User: The target is an AsnC family transcriptional regulator from Lentibacter.

Target sequence: MSDCVFVQLRCKPGTTYKVAEALLLKELHSELYSTSGEWDLLLKVYVPKGEDVGKFVNERLLDVVGIERSLTTLTFKAF

Starting binder: SMKIYEVRAVYEVEAKYGPFIAENRYILPEEEAKEIYEEIKKNPNQGDGKARRIELEFEEIAEIEEDN

Backbone model:
């Protein structure tokens, strides 16, 4: 089974759509949303069981142009 | 009552087109949070050295009353 995590990205001004387009090619996320506020994109990600969550996510962001910051949040319970 | 902790680990990631900041945030009950914190603490560098930990914090953020 995989773990569900959420990844929020802050993108350089003007790059959000390019970042989103690049992410489609990474097969990282099950869902991708544009958001307002401090963060520009929200990704729902299923990480394979036994994988290091931070490593799994960060490795797939390494060659994406436009990312300034990421926040990966692990969840422990769904209501 | 149940105490909820945040474990926050921040890494500087050496990416192909320049570095970026990656933050990992764990919000867990106390015992699970302690386990994750200790594991993260042991491993200050990840991704074959491409992610270097620059911050690690462990903090109680909530206490939830249990009605059992």
């Amino acid at each position: 089974m995989s773990d569900c995590v959420f990844v929020q990205l802050r993108c350089k001004p003007g790059t959000t759509y390019k970042v989103a387009e690049a992410l489609l090619l990474k097969e990282l996320h099950s869902e991708l949303y544009s958001t307002s506020g401090e963060w520009d994109l929200l990704l729902k990600v299923y990480v394979p069981k036994g994988e290091d969550v931070g490593k799994f996510v960060n490795e797939r962001l390494l060659d994406v142009v436009g990312i300034e910051r990421s926040l990966t949040t692990l969840t422990f319970k769904a209501f | 009552s149940m105490k909820i902790y945040e474990v926050r680990a921040v890494y500087e990631v050496e990416a192909k087109y320049g570095p970026f900041i990656a933050e990992n945030r764990y919000i867990l009950p106390e015992e699970e949070a302690k386990e994750i914190y200790e594991e993260i603490k042991k491993n200050p560098n990840q991704g074959d050295g491409k992610a270097r930990r620059i911050e690690l914090e462990f903090e109680e953020i909530a206490e939830i009353e249990e009605d059992n």

Model: All structures and effects discussed here are computed predictions, judged at the binding interface, rather than measurements.

User: Describe the binding consequence of the binder's R25->W, L28->Y variant.

Model: None is predicted, so the starting design remains the incumbent, the best so far. Both positions lie on the binder's second strand. W25 keeps the backbone hydrogen bonds to target T72 and L74 and the contact with L71, but loses T73. Y28 still rests against target F76, and also meets T75 and hydrogen-bonds to its backbone. Binder E23 adds packing against target R69, yet these changes bring no net benefit.

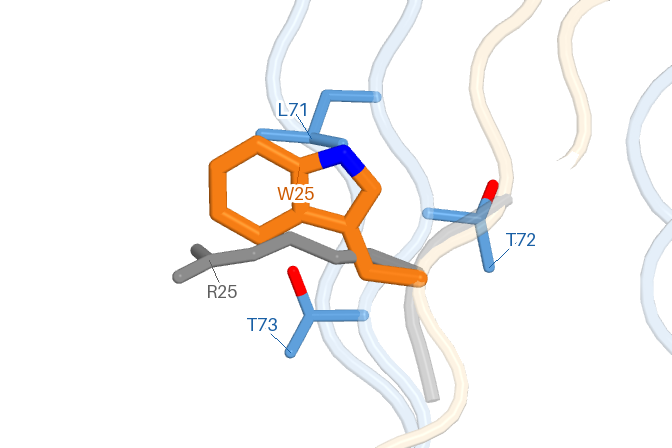
R25->W beside target L71, T72 and T73, with the old side chain gray, the new one orange and target residues blue. These views use one predicted model apiece and draw its polar contacts as dashes; the discussion ignores those that don't recur across predictions.

User: Would the I4->L variant be a stronger or a weaker candidate for binding the target?

Model: Neither; it seems equivalent in the predictions, and I4 stays. On the binder's first strand, isoleucine touches target F76, whereas leucine finds no lasting partner. That particular hydrophobic contact appears dispensable.

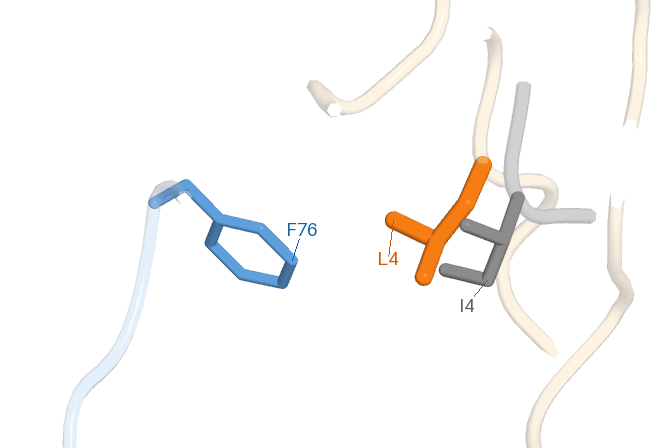
I4->L near target F76.

User: Does L28->V bring about stronger binding than that of the incumbent?

Model: No; predicted binding matches the incumbent's, so the mutation is dropped. Valine lies against target F76 just as leucine does, suggesting that a smaller nonpolar side chain serves equally well here.

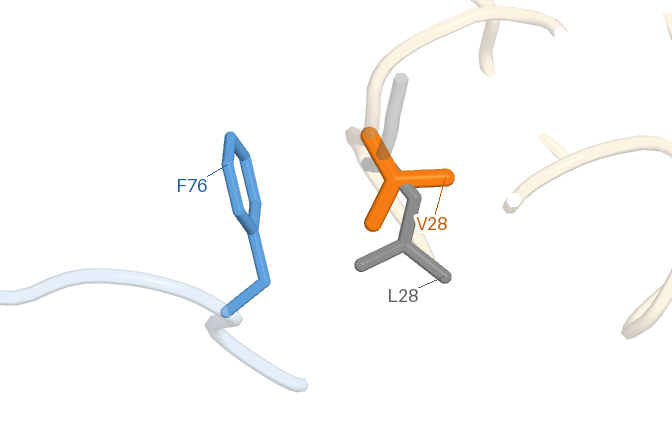
L28->V alongside target F76.

User: What's the effect of A22->L with N24->Y on binding to the target?

Model: Negative, by prediction, and neither is kept. On the binder's second strand, A22 only grazes target N58 and S70, and N24 grazes target G54 and T72. The variant cannot be placed reliably, so its contacts are unknown. Larger side chains may crowd the paired strands, though either mutation could be responsible.

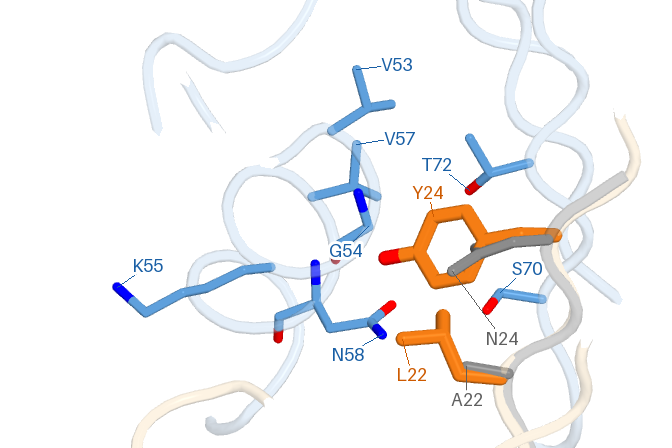
A22->L and N24->Y overlaid on the incumbent's pose, near target G54, N58, S70 and T72.

User: Sum up the binding consequence of the K16->E, G47->N variant.

Model: A large predicted improvement, making this the new incumbent. Both positions are in binder loops. G47 has no consistent contact, while N47 lies against target K55 and hydrogen-bonds to its backbone, a job that suits an amide. E16 keeps lysine's backbone bond to target L62 and its contact with D63, although it puts two negative charges close together. The new asparagine contacts are the likelier explanation, but the pair shares the credit.

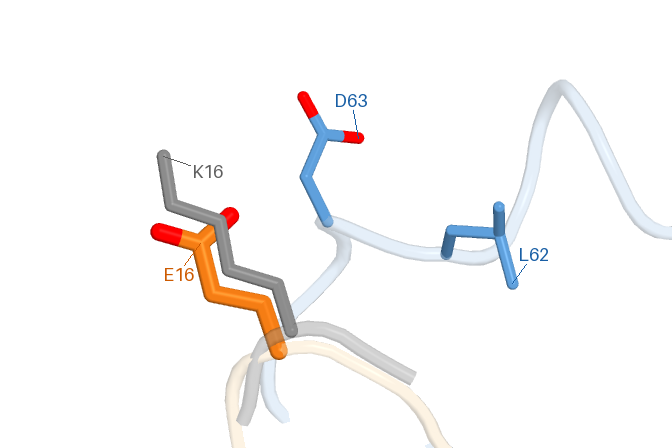
K16->E next to target L62 and D63.

User: Would R25->I with Y26->D make a stronger or a weaker candidate?

Model: Weaker, the predictions suggest, so the incumbent stands. Binder I25 retains the contact with target L71 and the backbone bonds to T72 and L74, and binder D26 touches target L74 as tyrosine does. The contacts therefore don't explain the decline. One possibility is that a charged aspartate is a poorer neighbor for leucine than an aromatic ring is.

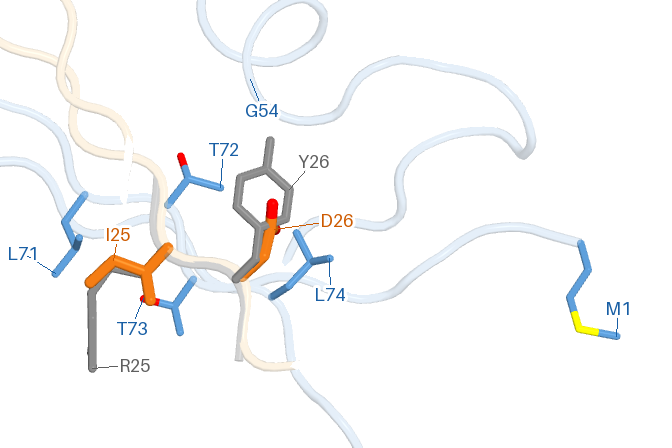
R25->I and Y26->D across from target L71, T72, T73 and L74.

User: Does E16->M with Y17->F bring about stronger binding than the incumbent's?

Model: No; modelled binding is about the same, and neither is adopted. M16 preserves the backbone bond to target L62 and touches D63 without the charge conflict. F17 meets target D63 and V65 as tyrosine does, so the hydroxyl seems unnecessary. Elsewhere, binder R25 and L28 lose their packing against target L71 and F76, respectively, which might offset any relief from repulsion.

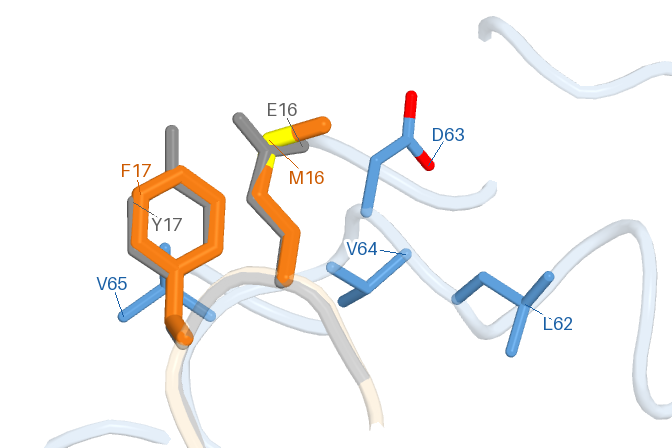
E16->M and Y17->F beside target L62, D63, V64 and V65.

User: What's the effect of Q46->V on binding?

Model: Neutral, as computed, so Q46 stays. This binder loop glutamine hydrogen-bonds to target D52, while valine makes no persistent contact. The bond seems to be worth little, as is common when water can satisfy the same polar groups.

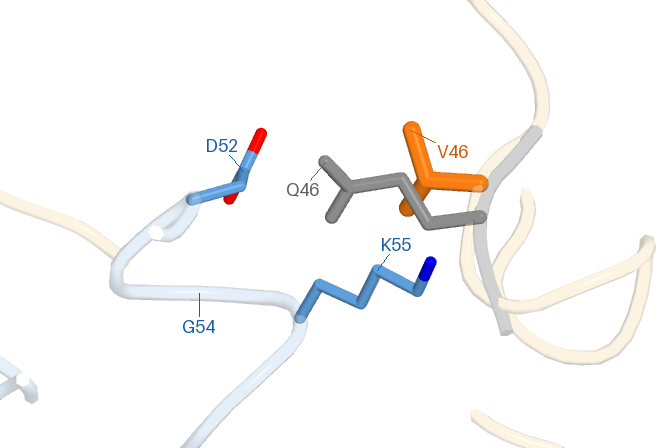
Q46->V near target D52, G54 and K55.

User: Describe the binding consequence of the E16->K, N47->D variant.

Model: Decline, in the predictions; the incumbent holds. Restoring K16 keeps the contacts with target L62 and D63. D47 still touches target K55, but loses the hydrogen bond to its backbone and brings a negative charge near target E59. Binder Q46 also loses its bond to target D52. Aspartate resembles asparagine in shape but lacks its hydrogen-bond donor, which, along with the repulsion, plausibly explains the result.

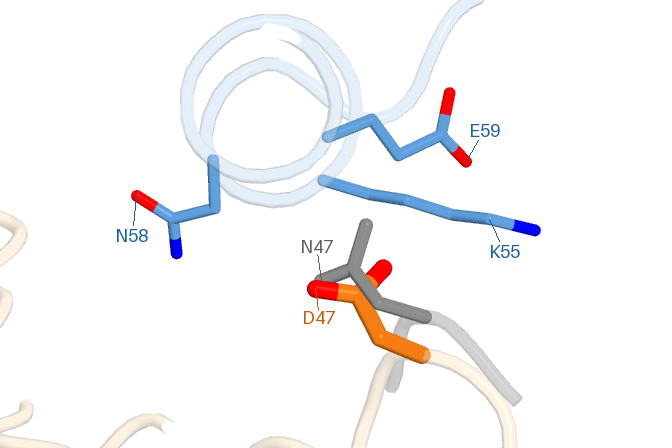
N47->D among target K55, N58 and E59.

User: Would the A15->L, I21->T variant be a stronger or a weaker candidate?

Model: Weaker, going by the predictions, and it is set aside. On the binder strand, T21 keeps the backbone bonds to target E68 and S70 and the contact with R69. In the loop, A15 nestles against target L62, but L15 only brushes it. The backbone bond from binder E16 to target L62 disappears, as do the contacts of binder F20 and Q46 with target E68 and D52. Binder V13, Y17 and F20 gain contacts with target L62, V64 and R69, respectively. This looks like a loop shifting around a larger residue, though threonine may contribute.

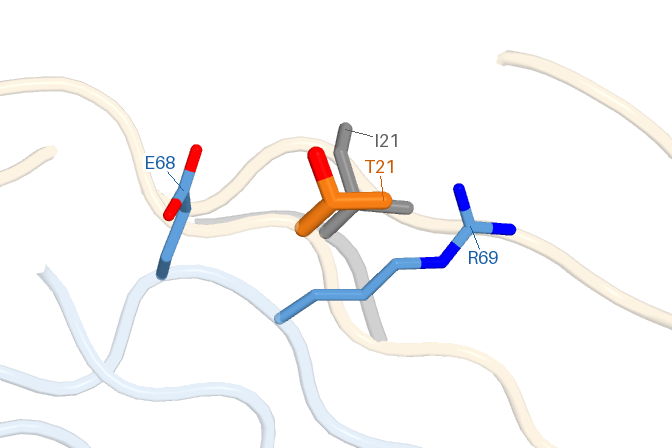
I21->T alongside target E68 and R69.

User: Does E32->S give stronger binding than the incumbent's?

Model: No; expected binding is level, and E32 is retained. This residue in the binder's first helix only skims target F76, and serine has no regular contact, so there is apparently little to lose.

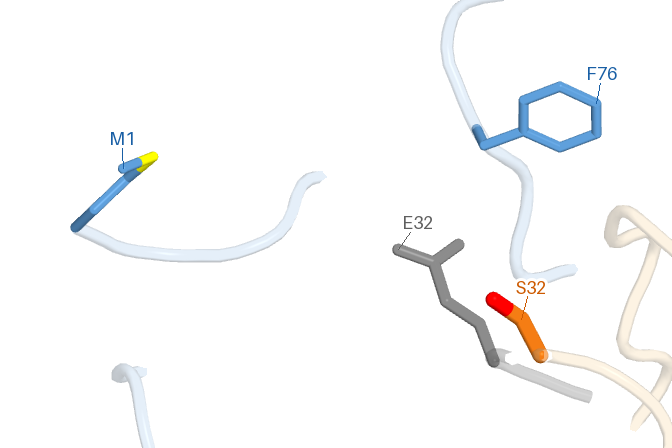
E32->S with target M1 and F76.

User: What's the effect of A15->N on binding?

Model: Negative, as modelled, so alanine stays. Asparagine trades alanine's packing against target L62 for hydrogen bonds to the backbone of target L61, L62 and V64. Meanwhile, binder E16 loses its backbone bond to L62, as it does in the variant carrying L15. A small residue at position 15 probably lets the loop sit close, and the extra polar bonds seem not to make up for disturbing it.

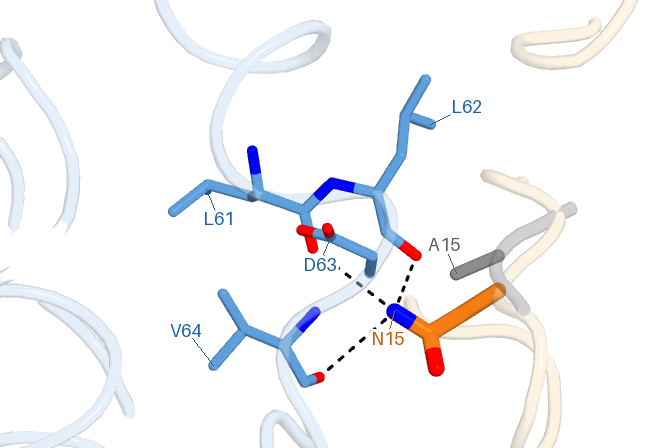
A15->N beside target L61, L62, D63 and V64.

User: Give a verdict on the binding consequence of I21->Q with E23->S.

Model: Decline is the prediction, and both are discarded. The backbone bonds to target E68, S70 and T72 survive, as does the contact with L71. However, target R69 loses both its packing against binder I21 and its salt bridge with binder E23. Side chains engaging that arginine appear to add something beyond strand pairing, although the two losses cannot be weighed separately.

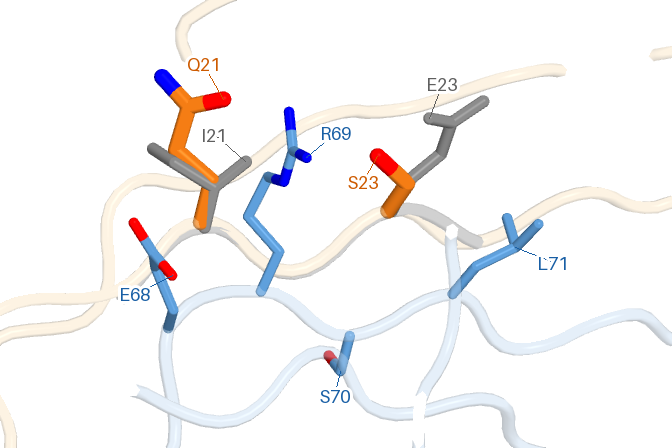
I21->Q and E23->S opposite target E68, R69, S70 and L71.

User: Would A15->W with R25->V be a stronger or a weaker candidate?

Model: Far weaker, by prediction, so the incumbent remains. There, binder A15 touches target L62, and binder R25 touches target L71 while pairing with T72 and L74. The variant has no trustworthy bound arrangement to compare. Bulky tryptophan would fit the pattern of trouble with larger residues at position 15, but valine's share is unknown.

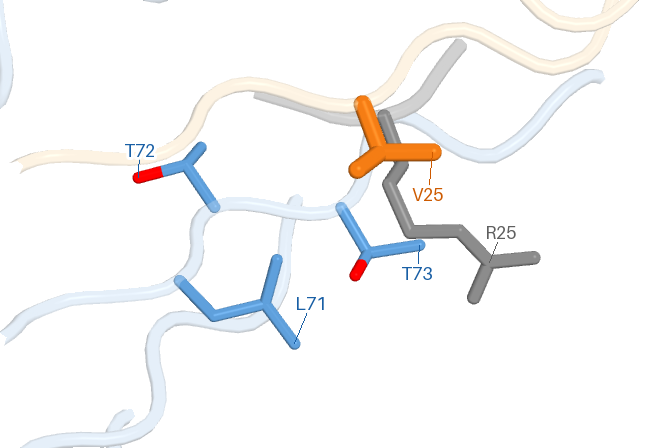
R25->V near target L71, T72 and T73.

User: Does E16->S with N47->E bring about stronger binding than the incumbent's?

Model: No, predicted binding weakens, and neither is carried forward. S16 loses the backbone bond to target L62 and the contact with D63. E47 leaves target K55 and lies against target E59, another negative charge. Binder V13 gains contact with target L62, but binder L28 and Q46 let go of target F76 and D52. Both mutated loops seem less well anchored, so either could account for the drop.

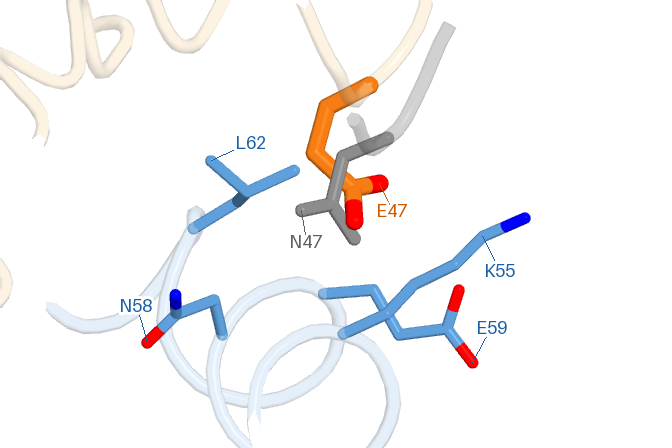
N47->E among target K55, N58, E59 and L62.

User: How does Q46->M affect binding?

Model: Positively, as computed, and this variant becomes the incumbent. Methionine gives up the hydrogen bond to target D52 and settles against target G54 and K55, while binder R25 loses its contact with target L71. A long, flexible, nonpolar side chain probably reaches a surface that the shorter valine cannot.

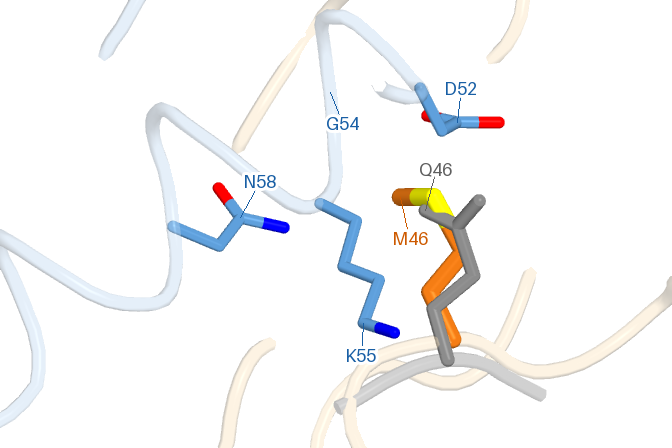
Q46->M beside target D52, G54, K55 and N58.

User: Describe the binding consequence of the L28->N, N45->V variant.

Model: Improvement, in the predictions, so both mutations join the incumbent. N28 makes only glancing contact with target F76, where leucine packs against it, and binder loop position 45 has no stable target contact before or after. Binder R25 regains target L71. These contacts don't clearly explain the gain, and neither mutation can be credited alone.

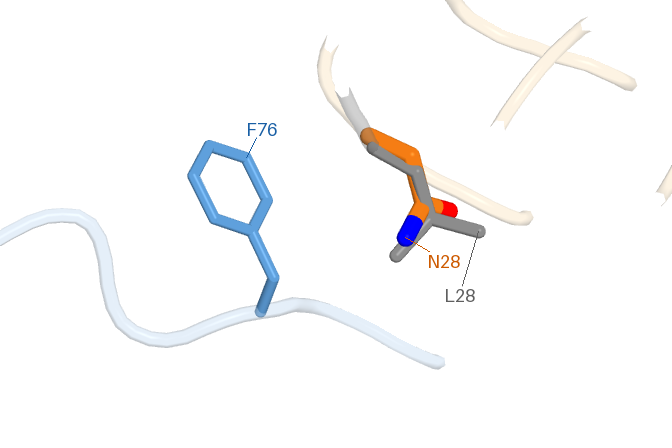
L28->N next to target F76.

User: Would the P29->S, N47->A variant be a stronger or a weaker candidate?

Model: Much weaker, as modelled, and it is rejected. In the incumbent, binder P29 rests against target F76, and binder N47 hydrogen-bonds to the target's K55 backbone and now to N58 as well. The variant's placement is too uncertain to show contacts. Alanine cannot make those side-chain bonds, and serine lacks proline's rigid nonpolar ring, so both may hurt.

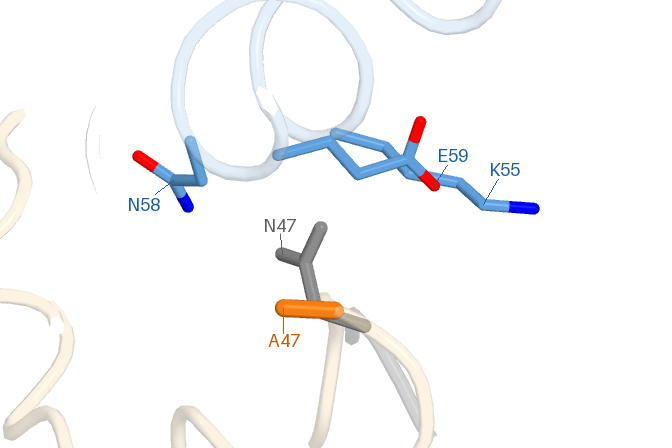
N47->A overlaid on the incumbent's pose, near target K55, N58 and E59.

User: Does Y17->N with P29->E bring about stronger binding than the incumbent's?

Model: No, predicted binding weakens sharply, leaving the incumbent in place. Binder Y17 ordinarily lies against target D63 and V65, and binder P29 against target F76, but no dependable pose emerges for the variant. Replacing both rings with polar groups may remove useful packing. Both variants that replace P29 fare badly, though each carries a second mutation.

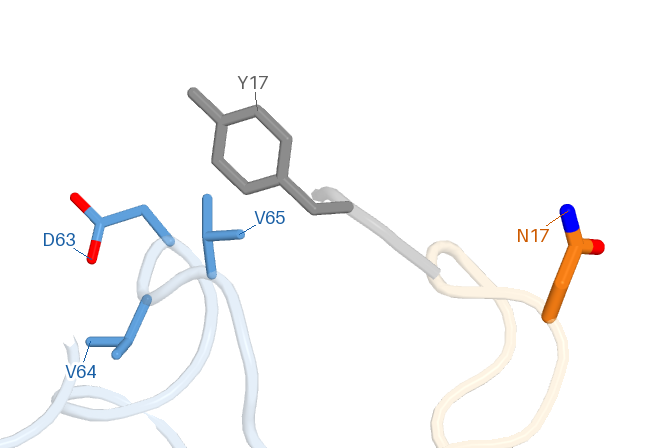
Y17->N overlaid on the incumbent's pose, near target D63, V64 and V65.

User: Which design is best overall?

Model: The one carrying K16->E, L28->N, N45->V, Q46->M and G47->N. It is predicted to bind far better than the starting design, and its interface is modelled with confidence.

Final binder: SMKIYEVRAVYEVEAEYGPFIAENRYINPEEEAKEIYEEIKKNPVMNDGKARRIELEFEEIAEIEEDN

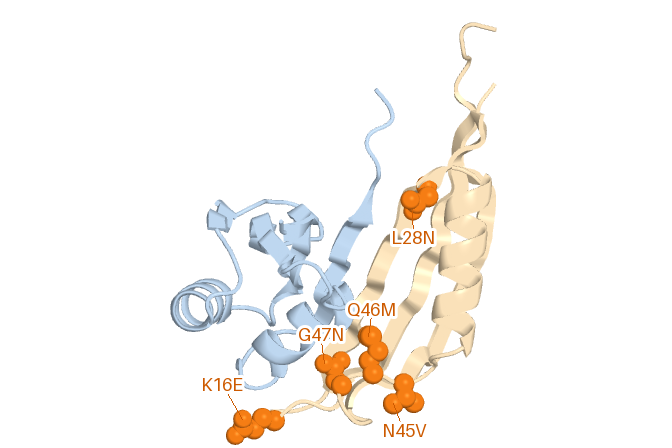
The final complex, with the target pale blue, the binder pale orange and side chains that differ from the start as orange spheres.

User: What does this target want from a binder?

Model: The predictions favor a binder strand whose positions 21, 23, 25 and 27 pair through the backbone with the target strand from E68 to L74. Along it, they favor nonpolar I21 together with acidic E23 against target R69. The best design also keeps rings on nonpolar patches: binder Y17, F20, Y26 and P29 meet target V65, L61, L74 and F76, respectively, though their individual worth is not isolated.

In the binder loops, the predictions favor a small alanine at 15 against target L62, a long nonpolar methionine at 46 against target G54 and K55, and a neutral hydrogen-bonding asparagine at 47 beside target K55 and N58. Binder positions 4, 28 and 32 tolerate the substitutions tried.

They argue against larger residues at binder position 15, added bulk at 22 and 24 together, and acidic residues at 47, near target E59. Variants that swap the rings at binder positions 17, 26 or 29 for polar side chains also fare worse, although always alongside another mutation.